# Reviewing a nanobody against a TOBE domain: an oily strand with charged edges

## The site and the problem it poses

The target is a TOBE domain-containing protein from Paenibacillaceae; the sequence used may be one domain of it.

Target sequence: MGSYNVLSRMDALKLFGKVDGAAQSFAIRPESVVLLKESAESLGTDRRIAAGMIRSVSILGNVIRYGVEAAGVRLTIDALNDGRTLPLAERSLVLLALDESQLLQLEKEGA

The binder is a nanobody of 113 residues, numbered sequentially along the chain.

Starting binder: QVQLQESGGGLVQPGGSLRLSCAASGTNFEKYPSGWYRQAPGKERELVASINSDDDKEYAESVEGRFTISRDNVKNTLYLQMNSLKPEDTAMYYCRDVRDFSWGQGTQVTVSS

Predicted complex (target, then binder):
């Protein structure tokens, strides 16, 4: 669980608009957040699209790791490095697709 | 099918202003996140401003404080007010919602000293 983004309930609400259940902490894997490409139109949704700013870029072989700030929340996002597209530049404005079903509720008082 | 028509571009001196418009059919800017992109010659398209259904607005750092995105829900029209224009703002400008499968023709903005 600690390998990835750990979010307070407030940060999860800032990002997703709403969250189910009573959990006060959540986790989301870096690969579960999708950076929308120019031509990737399949992910249009109401409140699950957020704007973010690329703050860091690391090339980790077949993975590009981005640090992204969205809604005041810092996220790590991992994308496939297939060698066919250039990594997004630092300070780029990007759109993220966020799916509440990808949030993992972390156990607290009885999960 | 979504159809978007950009307008309002032109030639302007540095420091000038332009207001871009994007009329839409087949989508609802009130309901779906949307934004303005630009593409300068020899560069990739970049997102410069976005607005979501809650009226939250975000801007690229290069345009923050100078550009303002807005929408008119009655006319189903997206706007980009561009102030204090610089030569590096020269580009073809496009509007888009997140569900759009294609780019329109865009509207050219040229800032020339």
């Amino acid at each position: 669980m600690g390998s990835y983004n750990v979010l307070s309930r407030m940060d999860a609400l800032k990002l997703f608009g709403k969250v189910d259940g009573a959990a006060q902490s959540f986790a989301i894997r870096p690969e579960s957040v999708v950076l929308l490409k120019e031509s990737a139109e399949s992910l249009g949704t109401d409140r699950r699209i957020a704007a973010g700013m690329i703050r860091s870029v690391s090339i980790l072989g077949n993975v590009i790791r981005y640090g992204v700030e969205a809604a005041g929340v810092r996220l790590t996002i991992d994308a496939l490095n297939d060698g066919r597209t250039l990594p997004l530049a630092e300070r780029s404005l990007v759109l993220l697709a966020l799916d509440e079903s990808q949030l993992l509720q972390l156990e607290k008082e009885g999960a | 099918q979504v159809q978007l028509q950009e307008s309002g571009g032109g030639l302007v001196q540095p420091g000038g202003s332009l207001r871009l418009s994007c009329a839409a059919s087949g989508t609802n800017f009130e309901k779906y996140p949307s934004g303005w992109y630009r593409q300068a010659p020899g560069k990739e398209r970049e997102l410069v401003a976005s607005i979501n259904s809650d009226d939250d607005k975000e801007y690229a750092e290069s345009v923050e404080g100078r550009f303002t995105i807005s929408r008119d829900n009655v006319k189903n029209t997206l706007y980009l007010q561009m102030n204090s224009l610089k030569p590096e703002d020269t580009a073809m400008y496009y509007c888009r919602d997140v569900r759009d499968f294609s780019w329109g023709q865009g509207t050219q903005v040229t800032v020339s000293s």

The site mixes two kinds of surface. Ile49, Ala50 and Ala51 on one target strand, and Leu93, Val94 and Leu95 on another, offer greasy, mostly flat contact. Around them lie charges: Arg48, Arg55 and Arg91 on the strands, and Lys37, Glu38 and Asp46 in the loops. A binder has to cover the first without burying unpaired charge, and answer the second with charges of opposite sign.

The starting binder did some of both. Its Pro33, in CDR1, and Val98, in CDR3, lay against the target's Ile49, while framework Leu47 covered Leu93, Val94 and Leu95. Framework Glu61 paired with Arg55 and Arg91, and framework Arg45 paired with Glu38.

Structures and outcomes alike were computed, not measured: the effect of each sequence change was inferred from how a structure prediction model rated the interface.

## Around Ile49, Ala51 and Glu38

The first mutant carried Glu58→Phe/Arg96→Asn. With these substitutions, the predicted hold of the binder on the target loosened. In the reference, Glu58 of CDR2 rested on the target's Ala51, and the Arg96 side chain in CDR3 hydrogen-bonded to the backbone of Glu38. The mutant's placement was too uncertain to read new contacts. One plausible reason is that Asn96 gave up a positive charge beside Glu38. The starting binder remained the reference.

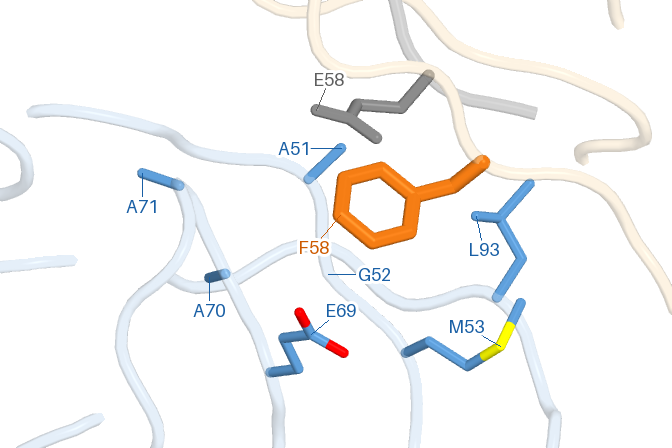
Close-up of Glu58→Phe, with the old side chain in gray, the new one in orange and target residues, including Ala51 and Leu93, in blue. Only one of the repeated predictions is pictured each time, with dashes for its possible hydrogen bonds; the discussion ignores those that don't recur across predictions.

Next came Pro33→Tyr/Asp54→Leu. This pair was predicted to render the binder less potent at binding the target than the reference. Pro33 had sat on the target's Ile49, whereas Asp54 in CDR2 had no lasting contact to lose. The model gave no reliable placement for either new residue. Tyr may simply have been too bulky for the space at Ile49. The reference did not change.

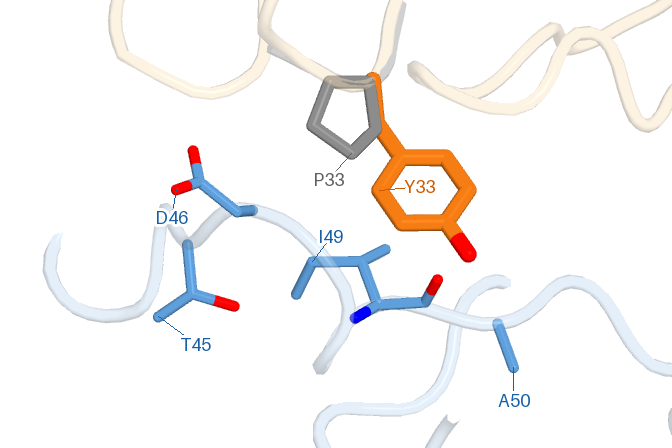
Close-up of Pro33→Tyr, laid onto the earlier design's pose, near the target's Ile49 and Ala50.

The same CDR1 position was then changed differently, in Pro33→Met/Phe101→Asn. Edited this way, the binder was predicted to bind the target more strongly. Met33 kept the contact with Ile49 and added the target's Ala50; Asn101, in CDR3, stayed against Glu41, as Phe101 had. The pose also shifted: binder Tyr37 now hydrogen-bonded to the backbone of Glu38, and binder Glu44 paired with Lys37. A longer greasy side chain probably suited Ile49 and Ala50, though the two substitutions were not separated. This mutant became the reference.

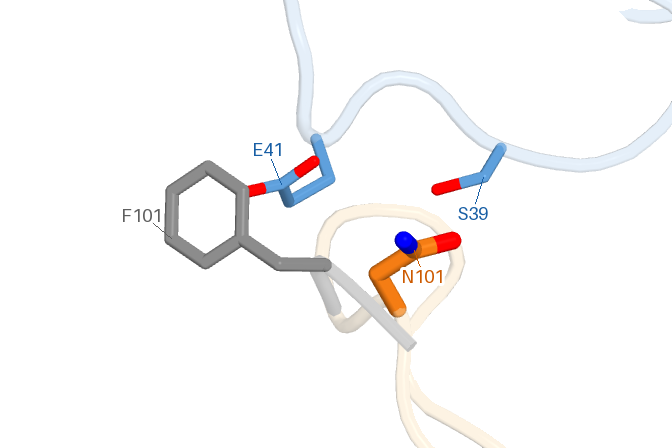
Close-up of Phe101→Asn, with the target's Ser39 and Glu41.

## Val98 and Tyr59, facing Leu95 and Leu93

Tyr59→Met/Val98→Tyr was tried on the new reference. The predicted outcome for engagement of the target was a large loss. Val98 had packed against the target's Ile49 and Leu95, while its backbone hydrogen-bonded to Ser39 and Ala40. Tyr59, in CDR2, only grazed Met53 and Leu93. No dependable pose emerged for the mutant. The larger Tyr98 may not have fitted where the small Val had been. The reference stood.

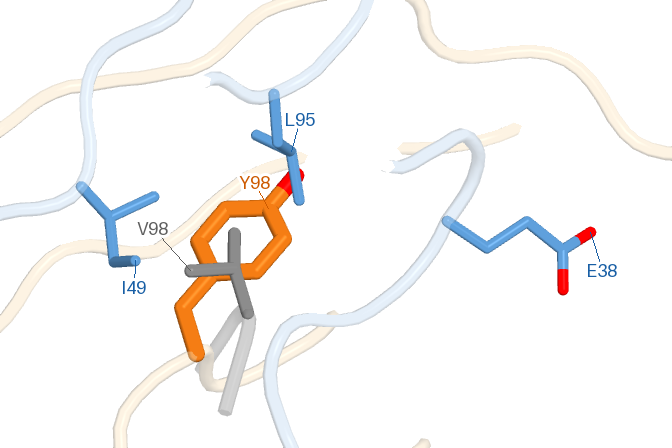
Close-up of Val98→Tyr, laid onto the earlier design's pose, near the target's Glu38, Ile49 and Leu95.

The following mutant, Tyr59→Leu/Val98→Arg, put a charge at the same CDR3 position. The change seemed to hurt predicted binding badly. The contacts at stake were the same, and again the new ones could not be read with confidence. Placing a long, charged side chain against Ile49 and Leu95 would be expected to cost more than it returned. The reference was kept.

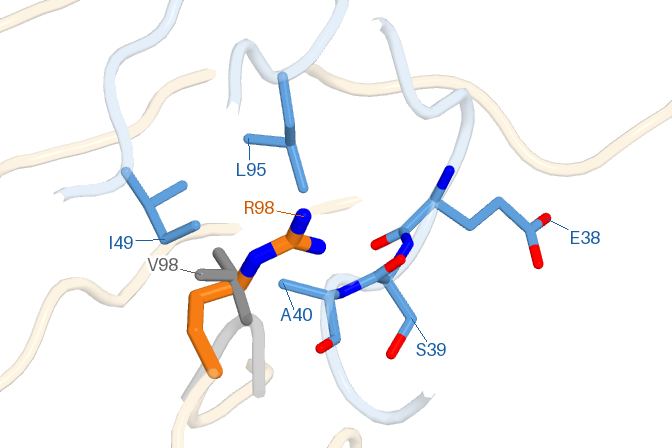
Close-up of Val98→Arg, laid onto the earlier design's pose, near target residues including Ile49 and Leu95.

## Arg96 and the loop around Ser39

Arg96→Gly/Arg99→Lys altered two CDR3 positions. It was worth a look because it was predicted to impair binding to the target severely. In the reference, the Arg96 side chain hydrogen-bonded to Ser39, and that of Arg99 to the backbone of the target's Arg47. Gly96 held nothing steadily, and Lys99 only brushed Thr45. The Tyr37 contacts with Glu38 and the Glu44 pairing with Lys37 also went. Gly has no side chain with which to replace the lost hydrogen bond, which may be part of the cost. The reference was unchanged.

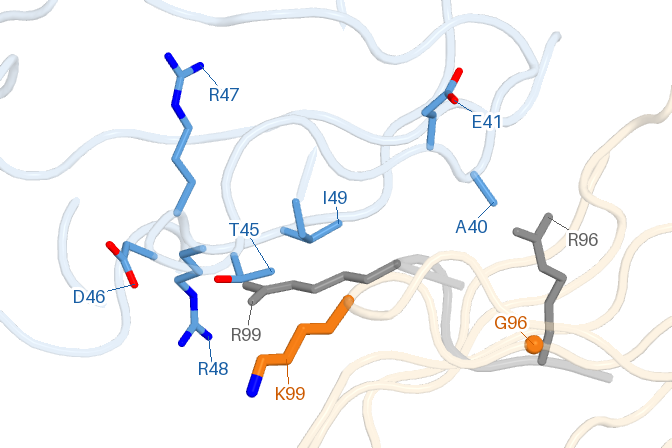
Close-up of Arg99→Lys and Arg96→Gly, with target residues including Thr45, Asp46 and Arg47.

Gly96 appeared again in Asp56→Tyr/Arg96→Gly. With this pair, the binder's predicted hold on the target loosened. Asp56, in CDR2, had touched the target's Arg48 only lightly, and Tyr56 found no lasting contact. Arg96's bond to Ser39 was lost, as was the backbone hydrogen bond from binder Asp100 to the same residue. Weaker anchoring at Ser39 is the likeliest reading. The reference stayed in place.

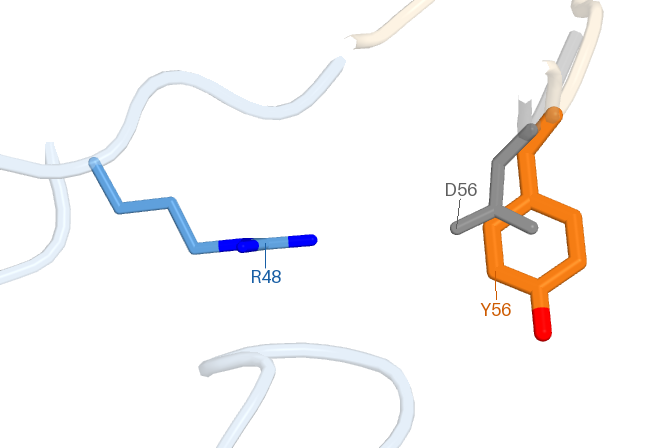
Close-up of Asp56→Tyr, with the target's Arg48.

Tyr59→Ile/Arg96→Gly was predicted to render the binder much less potent at binding the target than the reference. Ile59 brushed Met53 and Leu93 just as Tyr59 had, so the listed contacts at that position explain little. The bond from Arg96 to Ser39 disappeared once more, along with Tyr37's hydrogen bond to Glu38 and Val98's to Ala40. Losing that polar anchoring probably mattered, but the contribution of Ile59 remains open. The reference held.

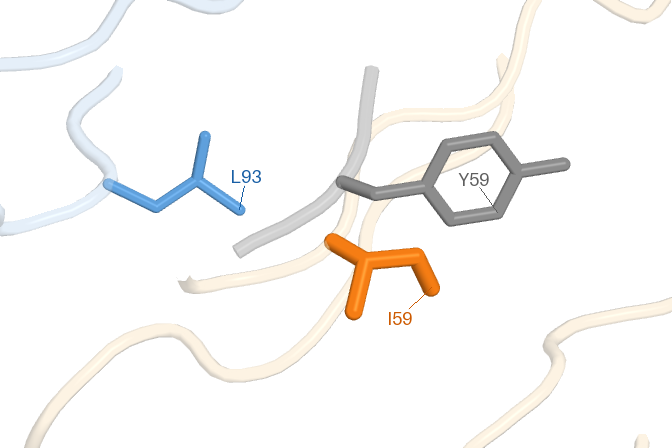
Close-up of Tyr59→Ile, with the target's Leu93.

## CDR2 over Arg48 and Ala51

Ser50→Gly/Asp56→Thr changed two lightly engaged CDR2 positions. Edited this way, the binder was predicted to bind the target less strongly. Gly50 still grazed the target's Ala51, and Thr56 moved onto Ala71. The pose shifted, and Met33 gained contact with Ala51 and Leu95. Against that, three charge pairs vanished: binder Glu44 with Lys37, Asp54 with Arg48, and Glu61 with Arg55. Together, those losses may have outweighed the added packing. The reference was retained.

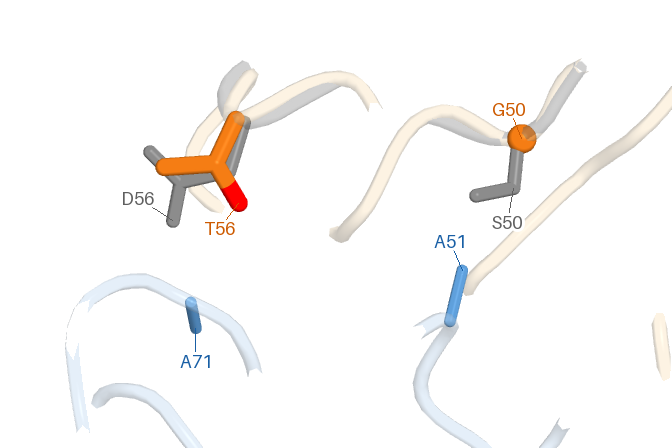
Close-up of Asp56→Thr and Ser50→Gly, with the old binder laid onto the new pose, near the target's Ala51 and Ala71.

For Met33→Leu/Asp54→Tyr, the predicted outcome for engagement of the target was essentially no change. Leu33 covered the same Ile49 and Ala50 as Met33, a natural result for two greasy side chains of similar size. Asp54 gave up its salt bridge with Arg48, while Tyr54 reached the target's Leu13, Lys14 and Gly17 instead. With no gain, the reference was not replaced.

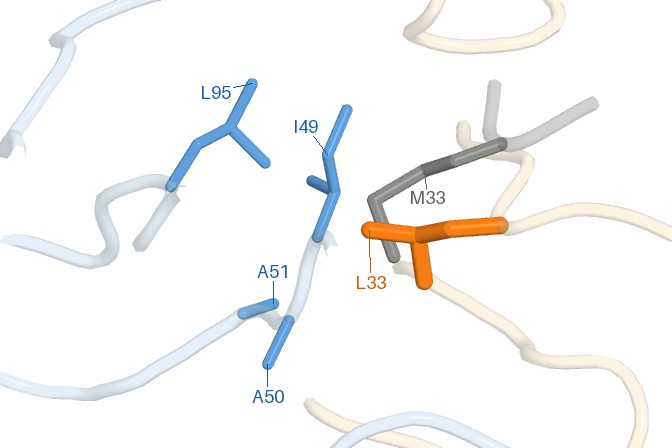
Close-up of Met33→Leu, with the target's Ile49, Ala50, Ala51 and Leu95.

Glu58→Leu/Val98→Lys returned to two earlier positions. The change seemed to hurt predicted binding heavily. Glu58 had rested on the target's Ala51, its side chain hydrogen-bonded to the backbone of Ala71; Val98 was still packed on Ile49 and Leu95. The mutant's pose was not trustworthy. A positive charge at 98 is poorly matched to that greasy patch, although Leu58 may have contributed. The reference carried on.

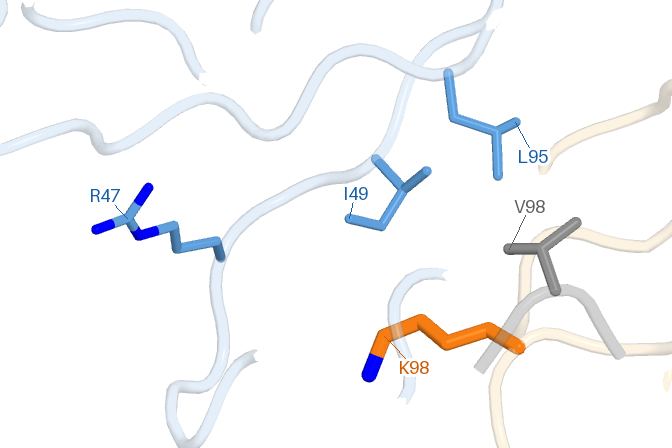
Close-up of Val98→Lys, laid onto the earlier design's pose, near the target's Arg47, Ile49 and Leu95.

## From the Ser42–Asp46 loop back to Arg48

Arg99→Lys/Asp100→Trp changed neighboring residues in CDR3. It was worth a look because it was predicted to improve binding to the target. Arg99's hydrogen bond to Arg47 and Asp100's backbone hydrogen bond to Ser39 were both lost; Lys99 and Trp100 made only light contact around Ser42, Leu43 and Thr45. Elsewhere, Met33 reached Leu95, Leu47 regained Val94 and Arg45 settled on Glu38. Better greasy coverage may account for the gain, but the credit cannot be divided between the two substitutions. This mutant became the reference.

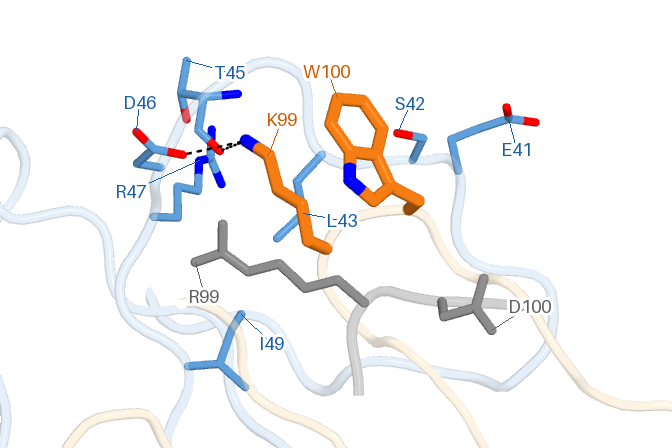
Close-up of Arg99→Lys and Asp100→Trp, with target residues including Ser42, Leu43, Thr45 and Asp46.

With Tyr59→Phe/Lys99→Thr, the predicted hold of the binder on the target loosened. Phe59 kept the faint contacts of Tyr59. Thr99 actually gained some, with backbone hydrogen bonds to the target's Ser42, Leu43 and Gly44. The contacts therefore do not explain the loss. The reference was left as it was.

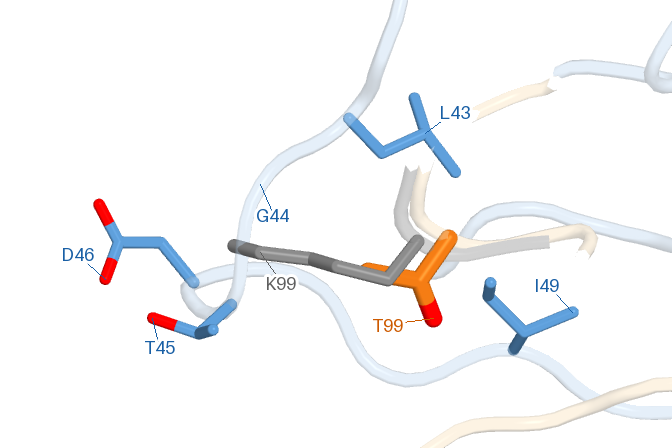
Close-up of Lys99→Thr, with target residues including Leu43, Gly44 and Asp46.

Asn52→Asp/Asp54→Glu was predicted to leave the binder about as potent at binding the target as the reference. Asn52 had only grazed the target's Arg48, and Asp52 made no steady contact. Glu54 kept the negative charge but touched Arg48 lightly where Asp54 had formed a salt bridge. That pairing may therefore contribute little. The reference remained.

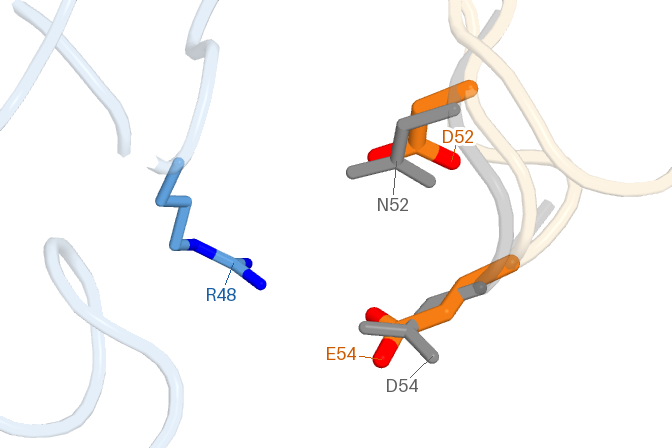
Close-up of Asp54→Glu and Asn52→Asp, with the target's Arg48.

Arg96→Glu/Lys99→Arg followed. Edited this way, the binder was predicted to bind the target far less strongly. In the reference, the Arg96 side chain hydrogen-bonded to the backbone of the target's Lys37, and Lys99 lay lightly against the loop at Ser42, Leu43 and Thr45. No firm pose was available for the mutant. Reversing the charge at 96, close to the target's Glu38, would be expected to introduce repulsion. The reference was not displaced.

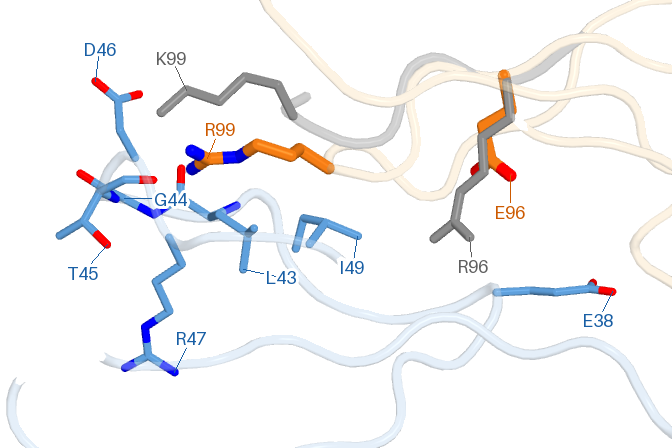
Close-up of Lys99→Arg and Arg96→Glu, laid onto the earlier design's pose, near target residues including Glu38, Gly44 and Asp46.

## Leu93 and the Lys37–Ala40 loop

Asn52→Asp/Glu58→Ala paired a substitution already seen with a new one. The predicted outcome for engagement of the target was an improvement. Asp52 again had no steady contact. Ala58 gave up Ala51 but stayed on Leu93, and the backbone of Lys99 gained a hydrogen bond with that of Gly44. Removing a charge from a greasy surface is a reasonable explanation, though Glu58→Ala was not tested alone. This mutant became the reference.

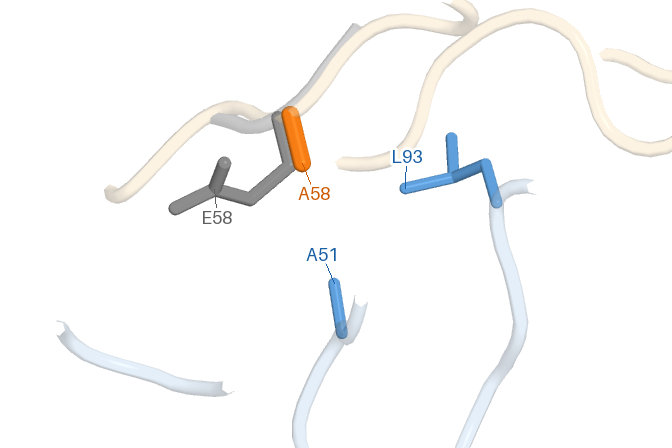
Close-up of Glu58→Ala, with the target's Ala51 and Leu93.

Arg96→Ala/Asn101→Met was tried on that reference. The change seemed to hurt predicted binding greatly. Met101 packed onto the target's Ala40, where Asn101 had only grazed Glu38 and Ala40. Ala96, however, lost the hydrogen bond to Lys37, and the contacts of Arg45 with Glu38, Ala58 with Leu93 and Lys99 with Gly44 went too. Ala cannot supply the charge or hydrogen bonding of Arg, which probably outweighed one new greasy contact. The reference was kept.

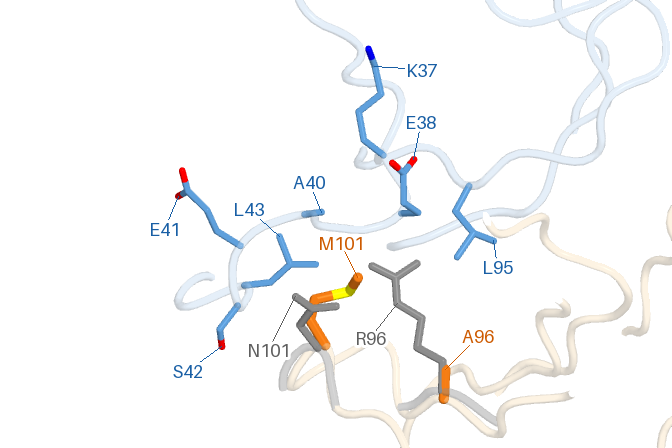
Close-up of Asn101→Met and Arg96→Ala, with target residues including Lys37, Glu38 and Ala40.

## The resulting binder

The best design overall was therefore the mutant that introduced Asn52→Asp/Glu58→Ala. It also carried Pro33→Met, Phe101→Asn, Arg99→Lys and Asp100→Trp. It was predicted to bind far better than the starting binder, with moderate confidence in the interface.

Final binder: QVQLQESGGGLVQPGGSLRLSCAASGTNFEKYMSGWYRQAPGKERELVASIDSDDDKAYAESVEGRFTISRDNVKNTLYLQMNSLKPEDTAMYYCRDVKWNSWGQGTQVTVSS

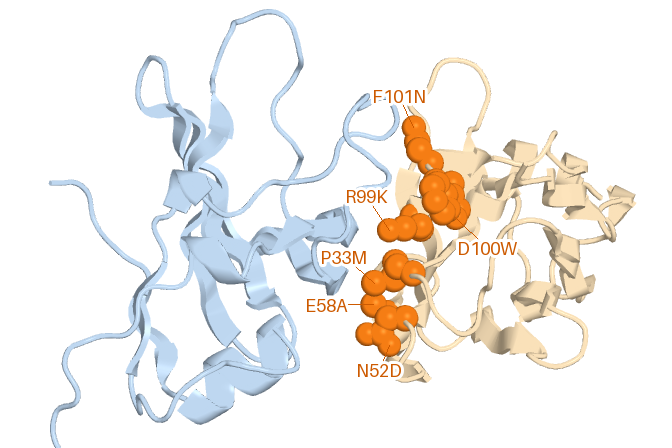
The whole final complex, with the target in pale blue, the binder in pale orange and the side chains that differ from the start as orange spheres.

## What this target wants from a binder

The predictions favored a greasy center. Position 33 suited Met, with Leu about equal, against the target's Ile49 and Ala50; the mutant with Tyr there fared worse. Val98 is best left alone: mutants with Tyr, Arg or Lys all lost heavily, though each carried a second substitution. Leu47 covered Leu93, Val94 and Leu95 and was never varied.

At the charged edge, Arg96 deserves protection. Every mutant replacing it, with Asn, Gly, Glu or Ala, was predicted to be worse, again always alongside another change. Keep Glu61 as well, which paired with the target's Arg55 and Arg91 in the final model. Asp54 appears more tolerant: Tyr and Glu each appeared in a neutral pair, despite the weakened contact with Arg48.

Position 58, near Leu93, seemed to prefer something small and uncharged. Ala was part of an improvement, while Phe and Leu appeared only in losing pairs. Tyr59 is a cautious keep, since Met, Leu, Ile and Phe all came in weaker mutants.

Lys99 and Trp100 worked as a pair facing the Ser42–Asp46 loop, but neither was tested alone. In general, avoid charge against Ile49 and Leu95, avoid stripping Arg96, and do not count a new contact as a gain if it costs established ones.